The target is the sporulation protein YabP, or possibly one domain of it, from an unclassified Candidatus Arthromitus. The site comprises two strands and their adjoining loops, with hydrophobic side chains set among charged ones.

Target sequence: MEHKKDNSTELTKKSNILLENRRNISISGVFEVLSFDDEKVTLNTVLKKLEIIGNNLKISKLDLKNGEISITGNINECRYLDDKKVKSEKSKFSLVKKLLGKNK

The binder is a nanobody that starts as: QVQLQESGGGLVQPGGSLRLSCAASGSIFGIYIMGWYRQVPGKERELVATILSGGYTSFADSARGRFTISRGNAKNTVYLQMNNLKPEDTAVYYCWSLRDGSTGSQTWGQGTQVTVSS

Predicted complex (target, then binder):
């Protein structure tokens, strides 16, 4: 098994999550914001993609140079998204069929 | 500091269209997200649409399918195209930006009134 990422990279990279009163979540190890709306924020982190689900979500601080973000709102769910290529193929096929059906 | 200037609001009949513009000036380097919120008196501001620096867009359910958000050639201007307007779209629309940096992350415009009435 060969990996381009070595163990020292994984061991030295950290991503922490601090959830305060379910109203404020601070995350480190963030590379970029992938999407943002009032119910969902999706982040690319050193530990894979992270999805924050809630209501009235606002980004209160963004400092990607230091890999940090703070989000306020009503926080319901925080989940990591692993690679799901098999499901993506089915989703792509379903999307293509939907677009072809629009040719009506 | 970033300054945001909205334009394009006004009175329109139901079913009509408006195009809002927002120009950012000042310390615009590092703006990562731009977007639009709206507010009806007595209610919280609600997100309408966002556009990220990479070009990805997101919309609130109330706007999806009727509104589009785009960026101008200079990437410091954002447009909200609003089609098939309804009376419930009546609100003050605020341009909003989020800058990547350690302090002063977000900026609000002064707002532009949109009124949908026959």
């Amino acid at each position: 098994m060969e990996h381009k990422k070595d163990n020292s990279t994984e061991l030295t990279k950290k991503s922490n999550i601090l959830l305060e009163n379910r109203r404020n979540i601070s995350i480190s190890g963030v590379f970029e914001v992938l999407s943002f709306d009032d119910e969902k924020v999706t982040l690319n982190t050193v530990l894979k993609k992270l999805e924050i689900i809630g209501n009235n979500l606002k980004i209160s601080k963004l400092d990607l140079k230091n890999g940090e973000i703070s989000i306020t709102g009503n926080i319901n769910e925080c989940r990591y998204l692993d690679d799901k290529k098999v499901k993506s193929e089915k989703s792509k096929f379903s999307l293509v069929k939907k677009l072809l059906g629009k040719n009506k | 500091q970033v300054q945001l200037q909205e334009s394009g609001g006004g009175l329109v009949q139901p079913g009509g269209s408006l195009r809002l513009s927002c120009a950012a000036s000042g310390s615009i380097f590092g703006i990562y997200i731009m977007g639009w919120y709206r507010q009806v008196p007595g209610k919280e501001r609600e997100l309408v649409a966002t556009i990220l620096s990479g070009g990805y867009t997101s919309f609130a359910d109330s706007a999806r399918g009727r509104f589009t958000i785009s960026r101008g050639n200079a990437k410091n201007t954002v447009y909200l195209q609003m089609n098939n307007l309804k009376p419930e779209d009546t609100a003050v629309y605020y341009c909003w930006s989020l800058r990547d940096g350690s302090t002063g992350s977000q900026t609000w415009g002064q707002g532009t009134q949109v009124t949908v009435s026959s």

Numbering runs sequentially along each chain, without an antibody scheme. Nothing here is measured: all structures and effects on binding are a model's predictions. Each candidate is made by editing the template, the best binder so far.

## Candidate 1

The binder's Tyr56, in CDR2, only grazes target Leu34. With serine in its place, would the binder lose grip?

No, its grip is predicted to tighten. Serine also just grazes Leu34, and framework Glu44 loses a hydrogen bond to target Asn56, so the contacts do not explain the gain. This candidate becomes the template.

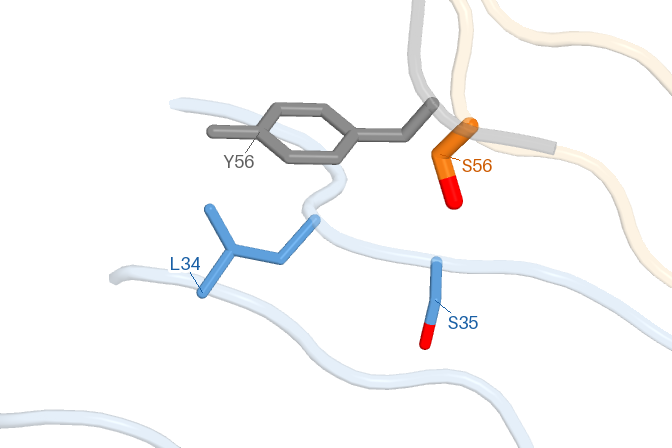
Serine (orange) in place of Tyr56 (gray), with target Leu34 and Ser35 (blue). In every panel, a dashed line is a polar contact in that particular model; the text goes by what most predictions agree on, which may be fewer bonds.

## Candidate 2

Ser58 in CDR2 brushes target Phe36 and Asp37, while Trp96 in CDR3 rests against Phe36. What happens to affinity with glutamine in place of Ser58 and proline in place of Trp96?

Predicted affinity falls sharply, and the template stays. No reliable bound arrangement emerges. Proline removes an aromatic contact and may distort the backbone, but neither edit is tested alone.

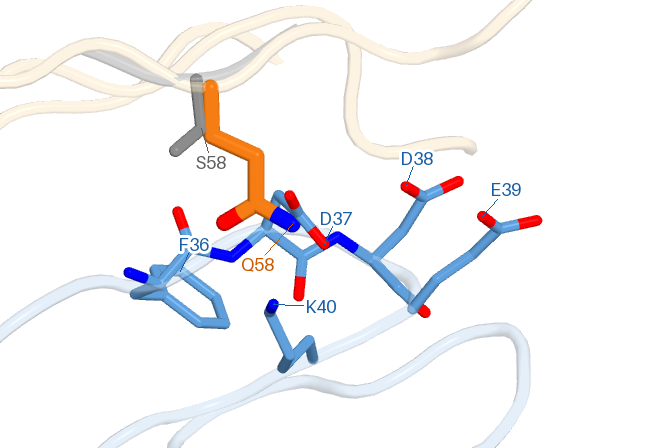
Glutamine in place of Ser58, overlaid on the template's pose, with target Phe36 through Lys40.

## Candidate 3

Asp100 in CDR3 touches target Leu62 and Leu64, hydrogen-bonds to the Leu64 backbone and sits near the like-charged Asp63. Would asparagine in its place be worth keeping?

No, modelled binding declines. Asparagine keeps both Leu64 contacts but leaves Leu62, while framework Leu47 gains contact with target Phe36. Removing the apparent repulsion is not enough to help.

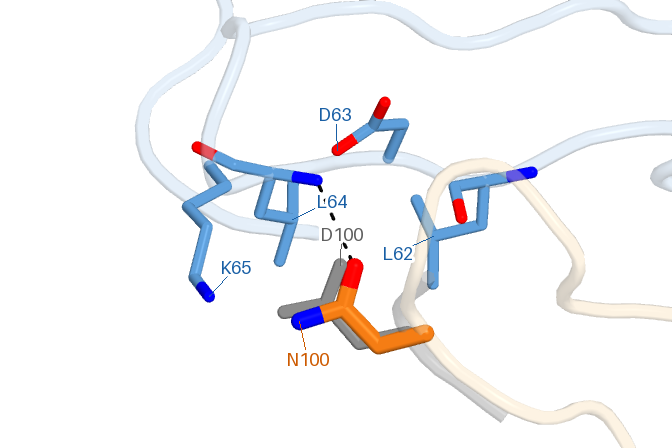
Asparagine in place of Asp100, with target Leu62 through Lys65.

## Candidate 4

Tyr32 in CDR1 hydrogen-bonds to the target's Val33 backbone and nestles against Val33, Leu62 and Leu64. Gly101 in CDR3 bonds backbone to backbone with target Leu62, and Ser58 skims target Phe36 and Asp37. Would a candidate with methionine in place of Tyr32, arginine in place of Ser58 and leucine in place of Gly101 bind better or worse?

Far worse than the template, by prediction. The binder cannot be placed with confidence. Losing tyrosine's bond or crowding the glycine position could each contribute.

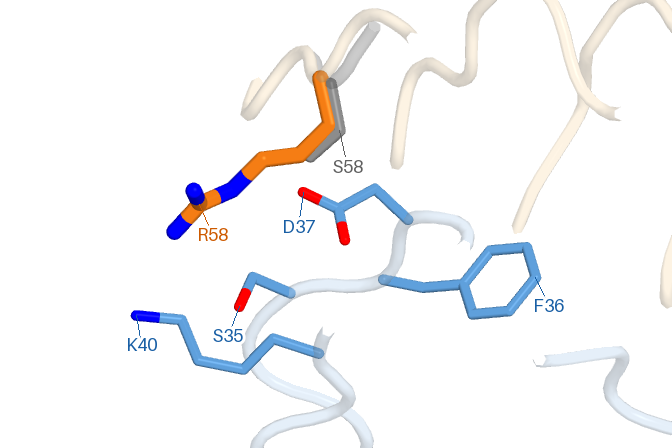
Arginine in place of Ser58, with target Ser35, Phe36, Asp37 and Lys40.

## Candidate 5

Tyr32 holds the target's Val33 backbone, while Ser58 lies at the fringe of target Phe36 and Asp37. With phenylalanine in place of Tyr32 and tyrosine in place of Ser58, would the binder lose grip?

Yes, its computed grip loosens greatly. Phenylalanine keeps the hydrophobic contacts but lacks the hydrogen bond. Tyr58 bonds to the target's Leu34 backbone and meets Ser35 and Phe36, and among other shifts binder Ile33 leaves Phe36. The missing hydroxyl at position 32 is a suspect, though this pair cannot isolate it.

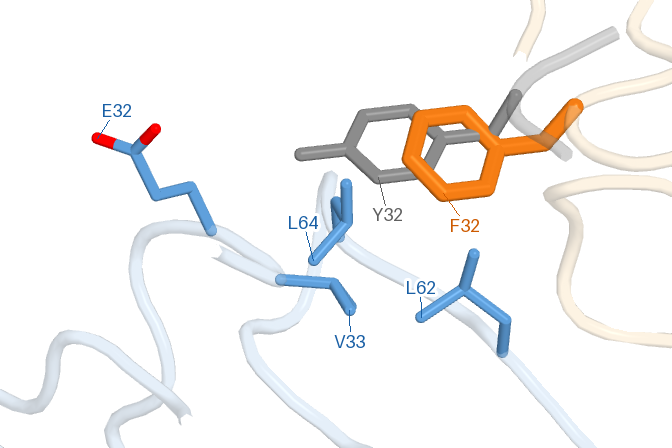
Phenylalanine in place of Tyr32, with target Glu32, Val33, Leu62 and Leu64.

## Candidate 6

Tyr32 lies against target Val33, Leu62 and Leu64. In CDR3, Ser102 grazes target Lys61 and Asp63, and Gln106 grazes target Lys58. What happens to affinity with valine in place of Tyr32, asparagine in place of Ser102 and isoleucine in place of Gln106?

Affinity is expected to fall. Val32 reaches only Leu62, Asn102 brushes Asp63, and Ile106 meets target Ser60. Valine is probably too short to do tyrosine's work, although the other edits may contribute.

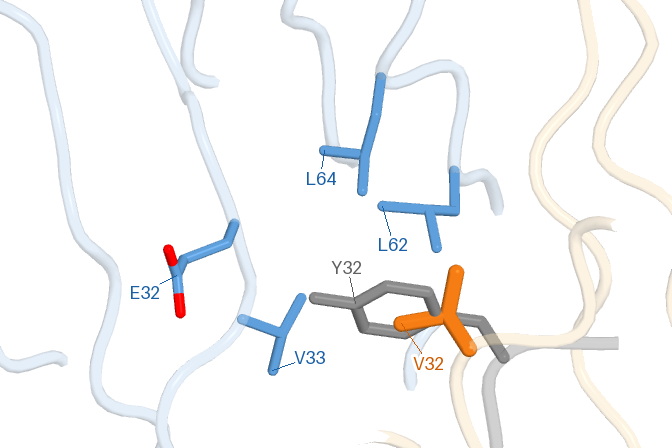
Valine in place of Tyr32, with target Glu32, Val33, Leu62 and Leu64.

## Candidate 7

Ile33 in CDR1 leans on target Phe36, while Ser56 skims target Leu34 and Ser58 skims Phe36 and Asp37. Would leucine in place of Ile33, glutamine in place of Ser56 and asparagine in place of Ser58 be worth keeping?

No, predicted binding declines. Leu33 scarcely reaches target Phe36 and Ile59, Gln56 finds no lasting partner, and Asn58 settles against Phe36. Binder Leu52 leaves target Val33 as Ser105 gains target Lys61. Looser hydrophobic packing may outweigh the additions.

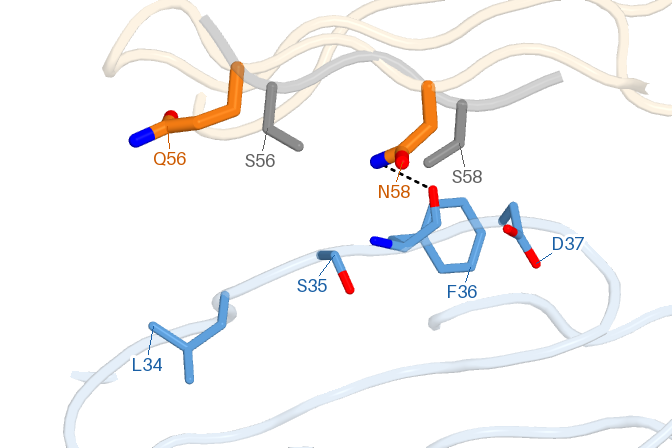
Asparagine in place of Ser58 and glutamine in place of Ser56, with target Leu34 through Asp37.

## Candidate 8

Tyr32 combines a bond to the target's Val33 backbone with packing against Val33, Leu62 and Leu64. With phenylalanine in its place as the only edit, is binding better or worse?

Much worse than the template, in the model. The ring still meets Val33 and Leu62, but the bond and the Leu64 contact vanish, and binder Leu52 leaves Val33. Only a hydroxyl has been removed, which suggests that it anchors the ring.

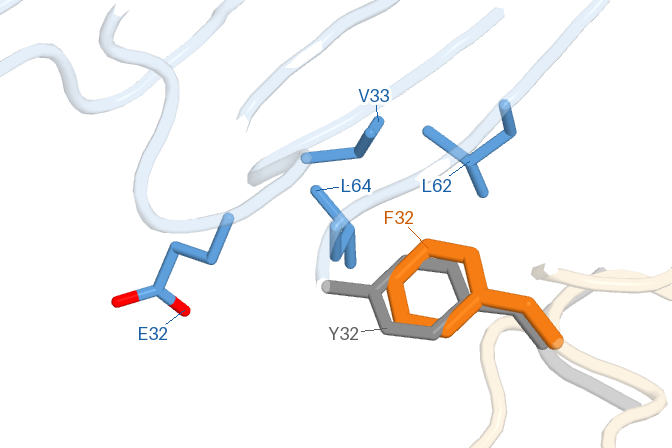
Phenylalanine in place of Tyr32, with target Glu32, Val33, Leu62 and Leu64.

## Candidate 9

Tyr32, Asp100 and Gly101 bond to the target backbone at Val33, Leu64 and Leu62, respectively. With methionine in place of Tyr32, leucine in place of Asp100 and tyrosine in place of Gly101, would the binder lose grip?

Yes, its predicted grip loosens severely. No dependable pose is found, so the new contacts are unknown. Disturbing these backbone bonds together is a plausible cause.

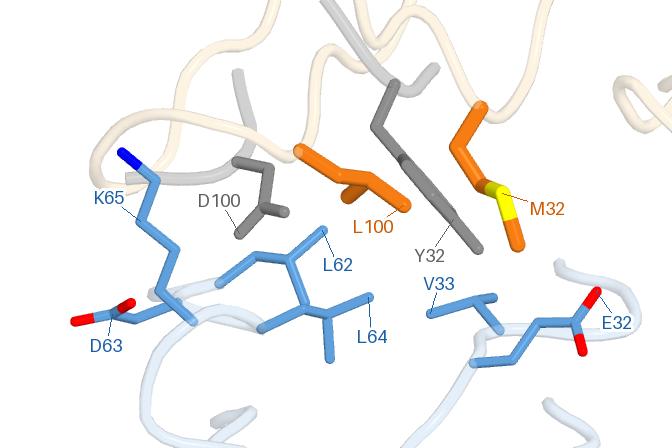
Methionine in place of Tyr32 and leucine in place of Asp100, with target Val33, Leu62, Asp63 and Leu64.

## Candidate 10

Ile33 touches target Phe36, and Leu98 in CDR3 sits against target Ile59 and Leu62. What happens to affinity with leucine in place of Ile33 and isoleucine in place of Leu98?

Computed affinity falls. Both residues keep their partners, and binder Glu44 regains its bond to target Asn56, so the contacts offer no explanation. The altered branching may fit less snugly.

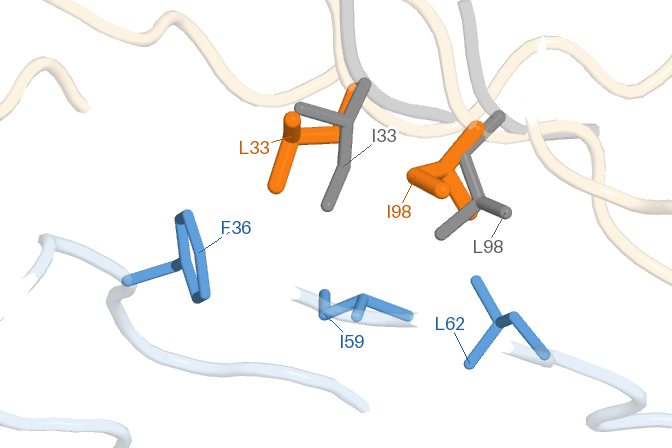
Isoleucine in place of Leu98 and leucine in place of Ile33, with target Phe36, Ile59 and Leu62.

## Candidate 11

Gly54 in CDR2 has no stable contact with the target, and Arg99 in CDR3 only brushes target Leu62. Would serine in place of Gly54 and glutamate in place of Arg99 be worth keeping?

Yes, predicted binding improves, and both edits enter the template. Ser54 still has no partner, and Glu99 just brushes Leu62. An effect on loop shape or overall charge is possible, but the contacts reveal no cause.

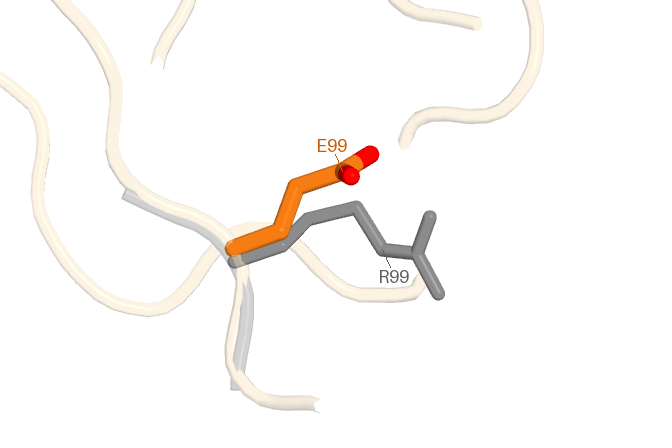
Glutamate in place of Arg99, with no target residue near enough to draw.

## Candidate 12

In this template, Asp100 touches target Leu64, bonds to its backbone and remains near Asp63. With asparagine in its place, is binding better or worse?

Worse than the template, the model predicts. Asparagine keeps the Leu64 contacts and adds target Leu62. The same edit loses Leu62 in candidate 3 and also does worse, so that contact cannot explain both results.

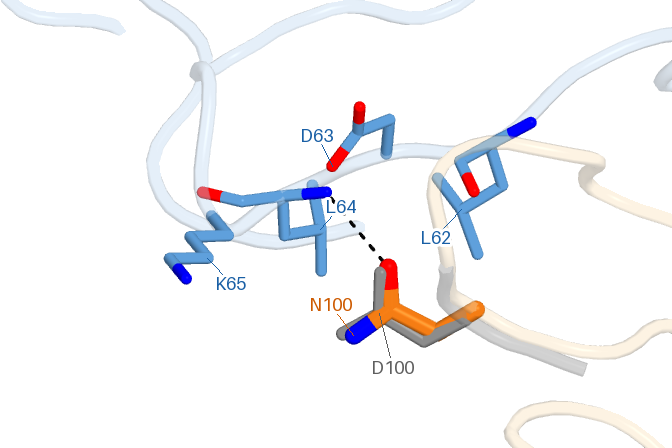
Asparagine in place of Asp100, with target Leu62 through Lys65.

## Candidate 13

Gly30 in CDR1 and Gln106 have no steady partners in this template, while Asp100 holds target Leu64. With asparagine in place of Gly30, asparagine in place of Asp100 and aspartate in place of Gln106, would the binder lose grip?

No, its modelled grip tightens, and all three edits join the template. Asp106 forms a salt bridge with target Lys58, which binder Trp96 now touches too. Asn100 keeps Leu64 and adds target Leu62, while Asn30 stays unengaged. Since Asn100 alone is unfavorable, the salt bridge is the likeliest source of the gain, though no candidate isolates it.

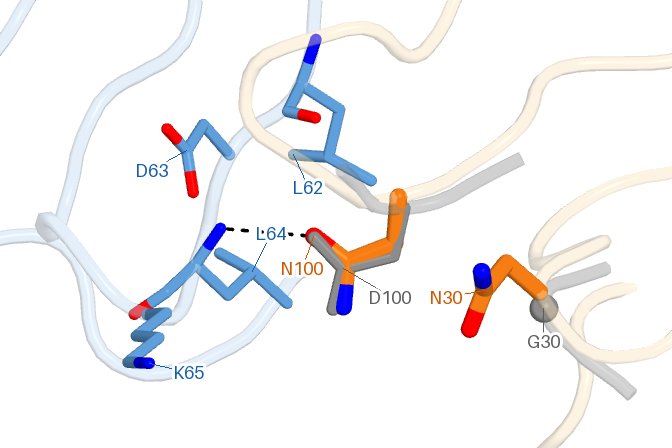
Asparagine in place of both Asp100 and Gly30, with target Leu62 through Lys65.

## Candidate 14

Leu98 lies against target Ile59 and Leu62. What happens to affinity with asparagine in its place?

Predicted affinity drops steeply. Asparagine touches Ile59 and bonds to its backbone, but gives up Leu62. Target Lys58 also loses binder Trp96, Asp106 and Trp108, although Ser56 gains a bond to the target's Leu34 backbone. A polar group seems ill suited to this hydrophobic patch and may unsettle its neighbors.

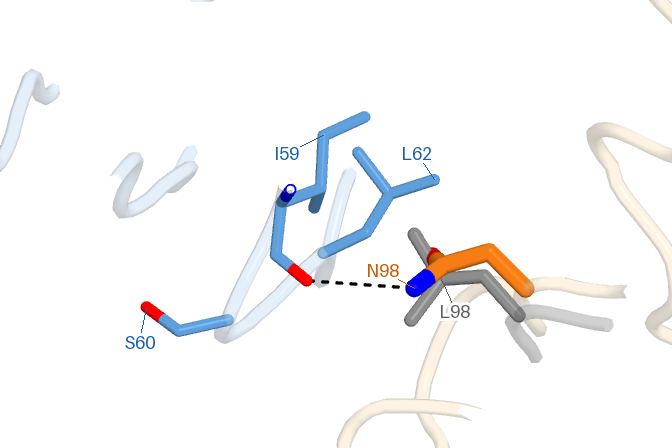
Asparagine in place of Leu98, with target Ile59, Ser60 and Leu62.

## Candidate 15

Thr50 in CDR2 touches target Phe36 and bonds to its backbone. Asn100 does likewise with target Leu64 and also meets Leu62. Would isoleucine in place of Thr50 and leucine in place of Asn100 be worth keeping?

No, computed binding declines heavily. The packing survives, but both hydrogen bonds disappear. Nonpolar side chains probably leave those backbone groups covered without a partner, though each edit's share is unknown.

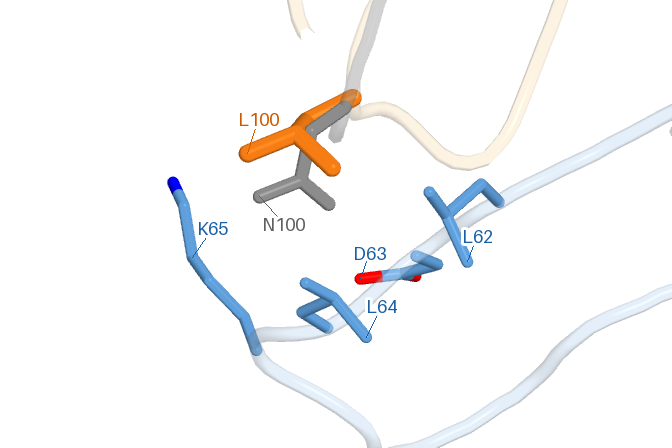
Leucine in place of Asn100, with target Leu62 through Lys65.

## Candidate 16

Ser58 now rests on target Asp37, which its CDR2 neighbor Phe59 only grazes. With phenylalanine in place of Ser58 and lysine in place of Phe59, is binding better or worse?

Neither: it is predicted to be about the same, and the template stays. Phe58 meets target Ser35 and Phe36, Lys59 grazes Asp37, and binder Leu52 gains target Leu34. The exchanged contacts may be of similar worth.

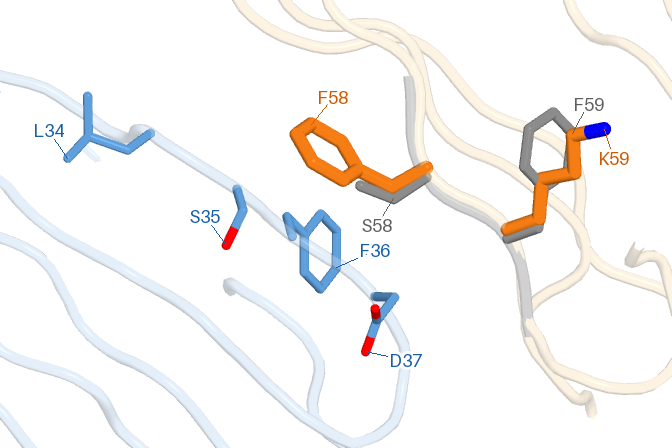
Phenylalanine in place of Ser58 and lysine in place of Phe59, with target Leu34 through Asp37.

## Candidate 17

Phe59 makes only glancing contact with target Asp37. With leucine in its place, would the binder lose grip?

No, its expected grip is about unchanged, and the template is retained. Leucine skims Asp37 too, and binder Leu52 again picks up target Leu34. Position 59 appears too peripheral to matter much.

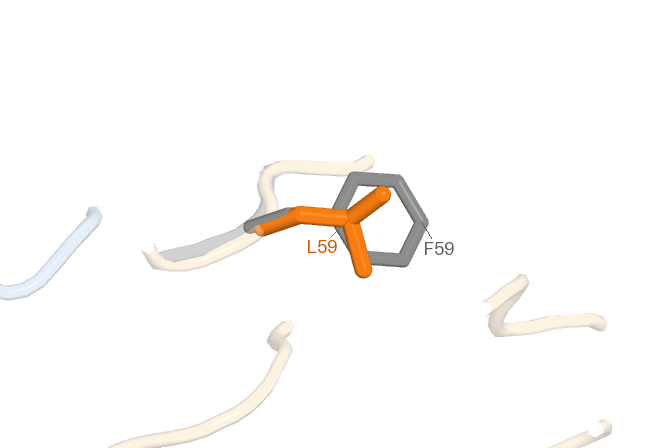
Leucine in place of Phe59, with no target residue near enough to draw.

## What the predictions favor

The best design is candidate 13, predicted to bind far better than the start, with a confidently modelled interface. It carries Asn30, Ser54, Ser56, Glu99, Asn100 and Asp106.

Final sequence: QVQLQESGGGLVQPGGSLRLSCAASGSIFNIYIMGWYRQVPGKERELVATILSSGSTSFADSARGRFTISRGNAKNTVYLQMNNLKPEDTAVYYCWSLENGSTGSDTWGQGTQVTVSS

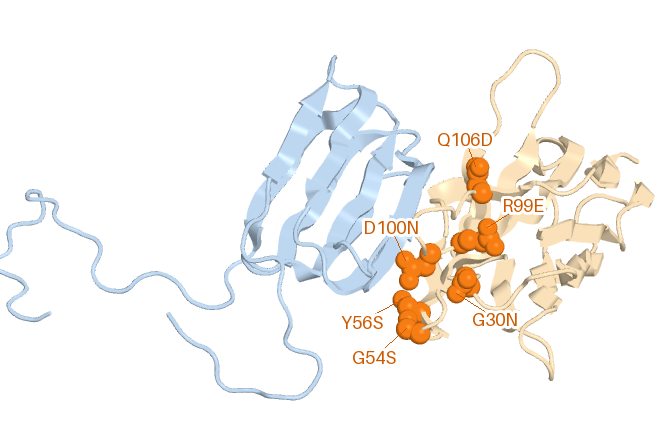
The final complex, with the target pale blue, the binder pale orange and side chains that differ from the start as orange spheres.

The predictions favor a binder that covers the target's hydrophobic side chains while bonding to its backbone. Single edits make the clearest case for tyrosine at binder position 32, against target Val33, Leu62 and Leu64, and leucine at 98, against target Ile59 and Leu62. Tyrosine's bond to Val33 is absent from the final model, so the reason its hydroxyl matters remains uncertain.

Combined edits give softer support for keeping Ile33 and Trp96 on target Phe36, hydrogen-bonding side chains at 50 and 100, and glycine at 101. They also favor an acid at 106, facing target Lys58. At 100, aspartate outperforms asparagine in both direct comparisons, even though the best design carries asparagine. Serine is preferred to tyrosine at 56, while 59 tolerates change.

The edits to avoid, on these predictions, are those that replace Tyr32, make position 98 polar, or trade bonds to the target's backbone for hydrophobic bulk.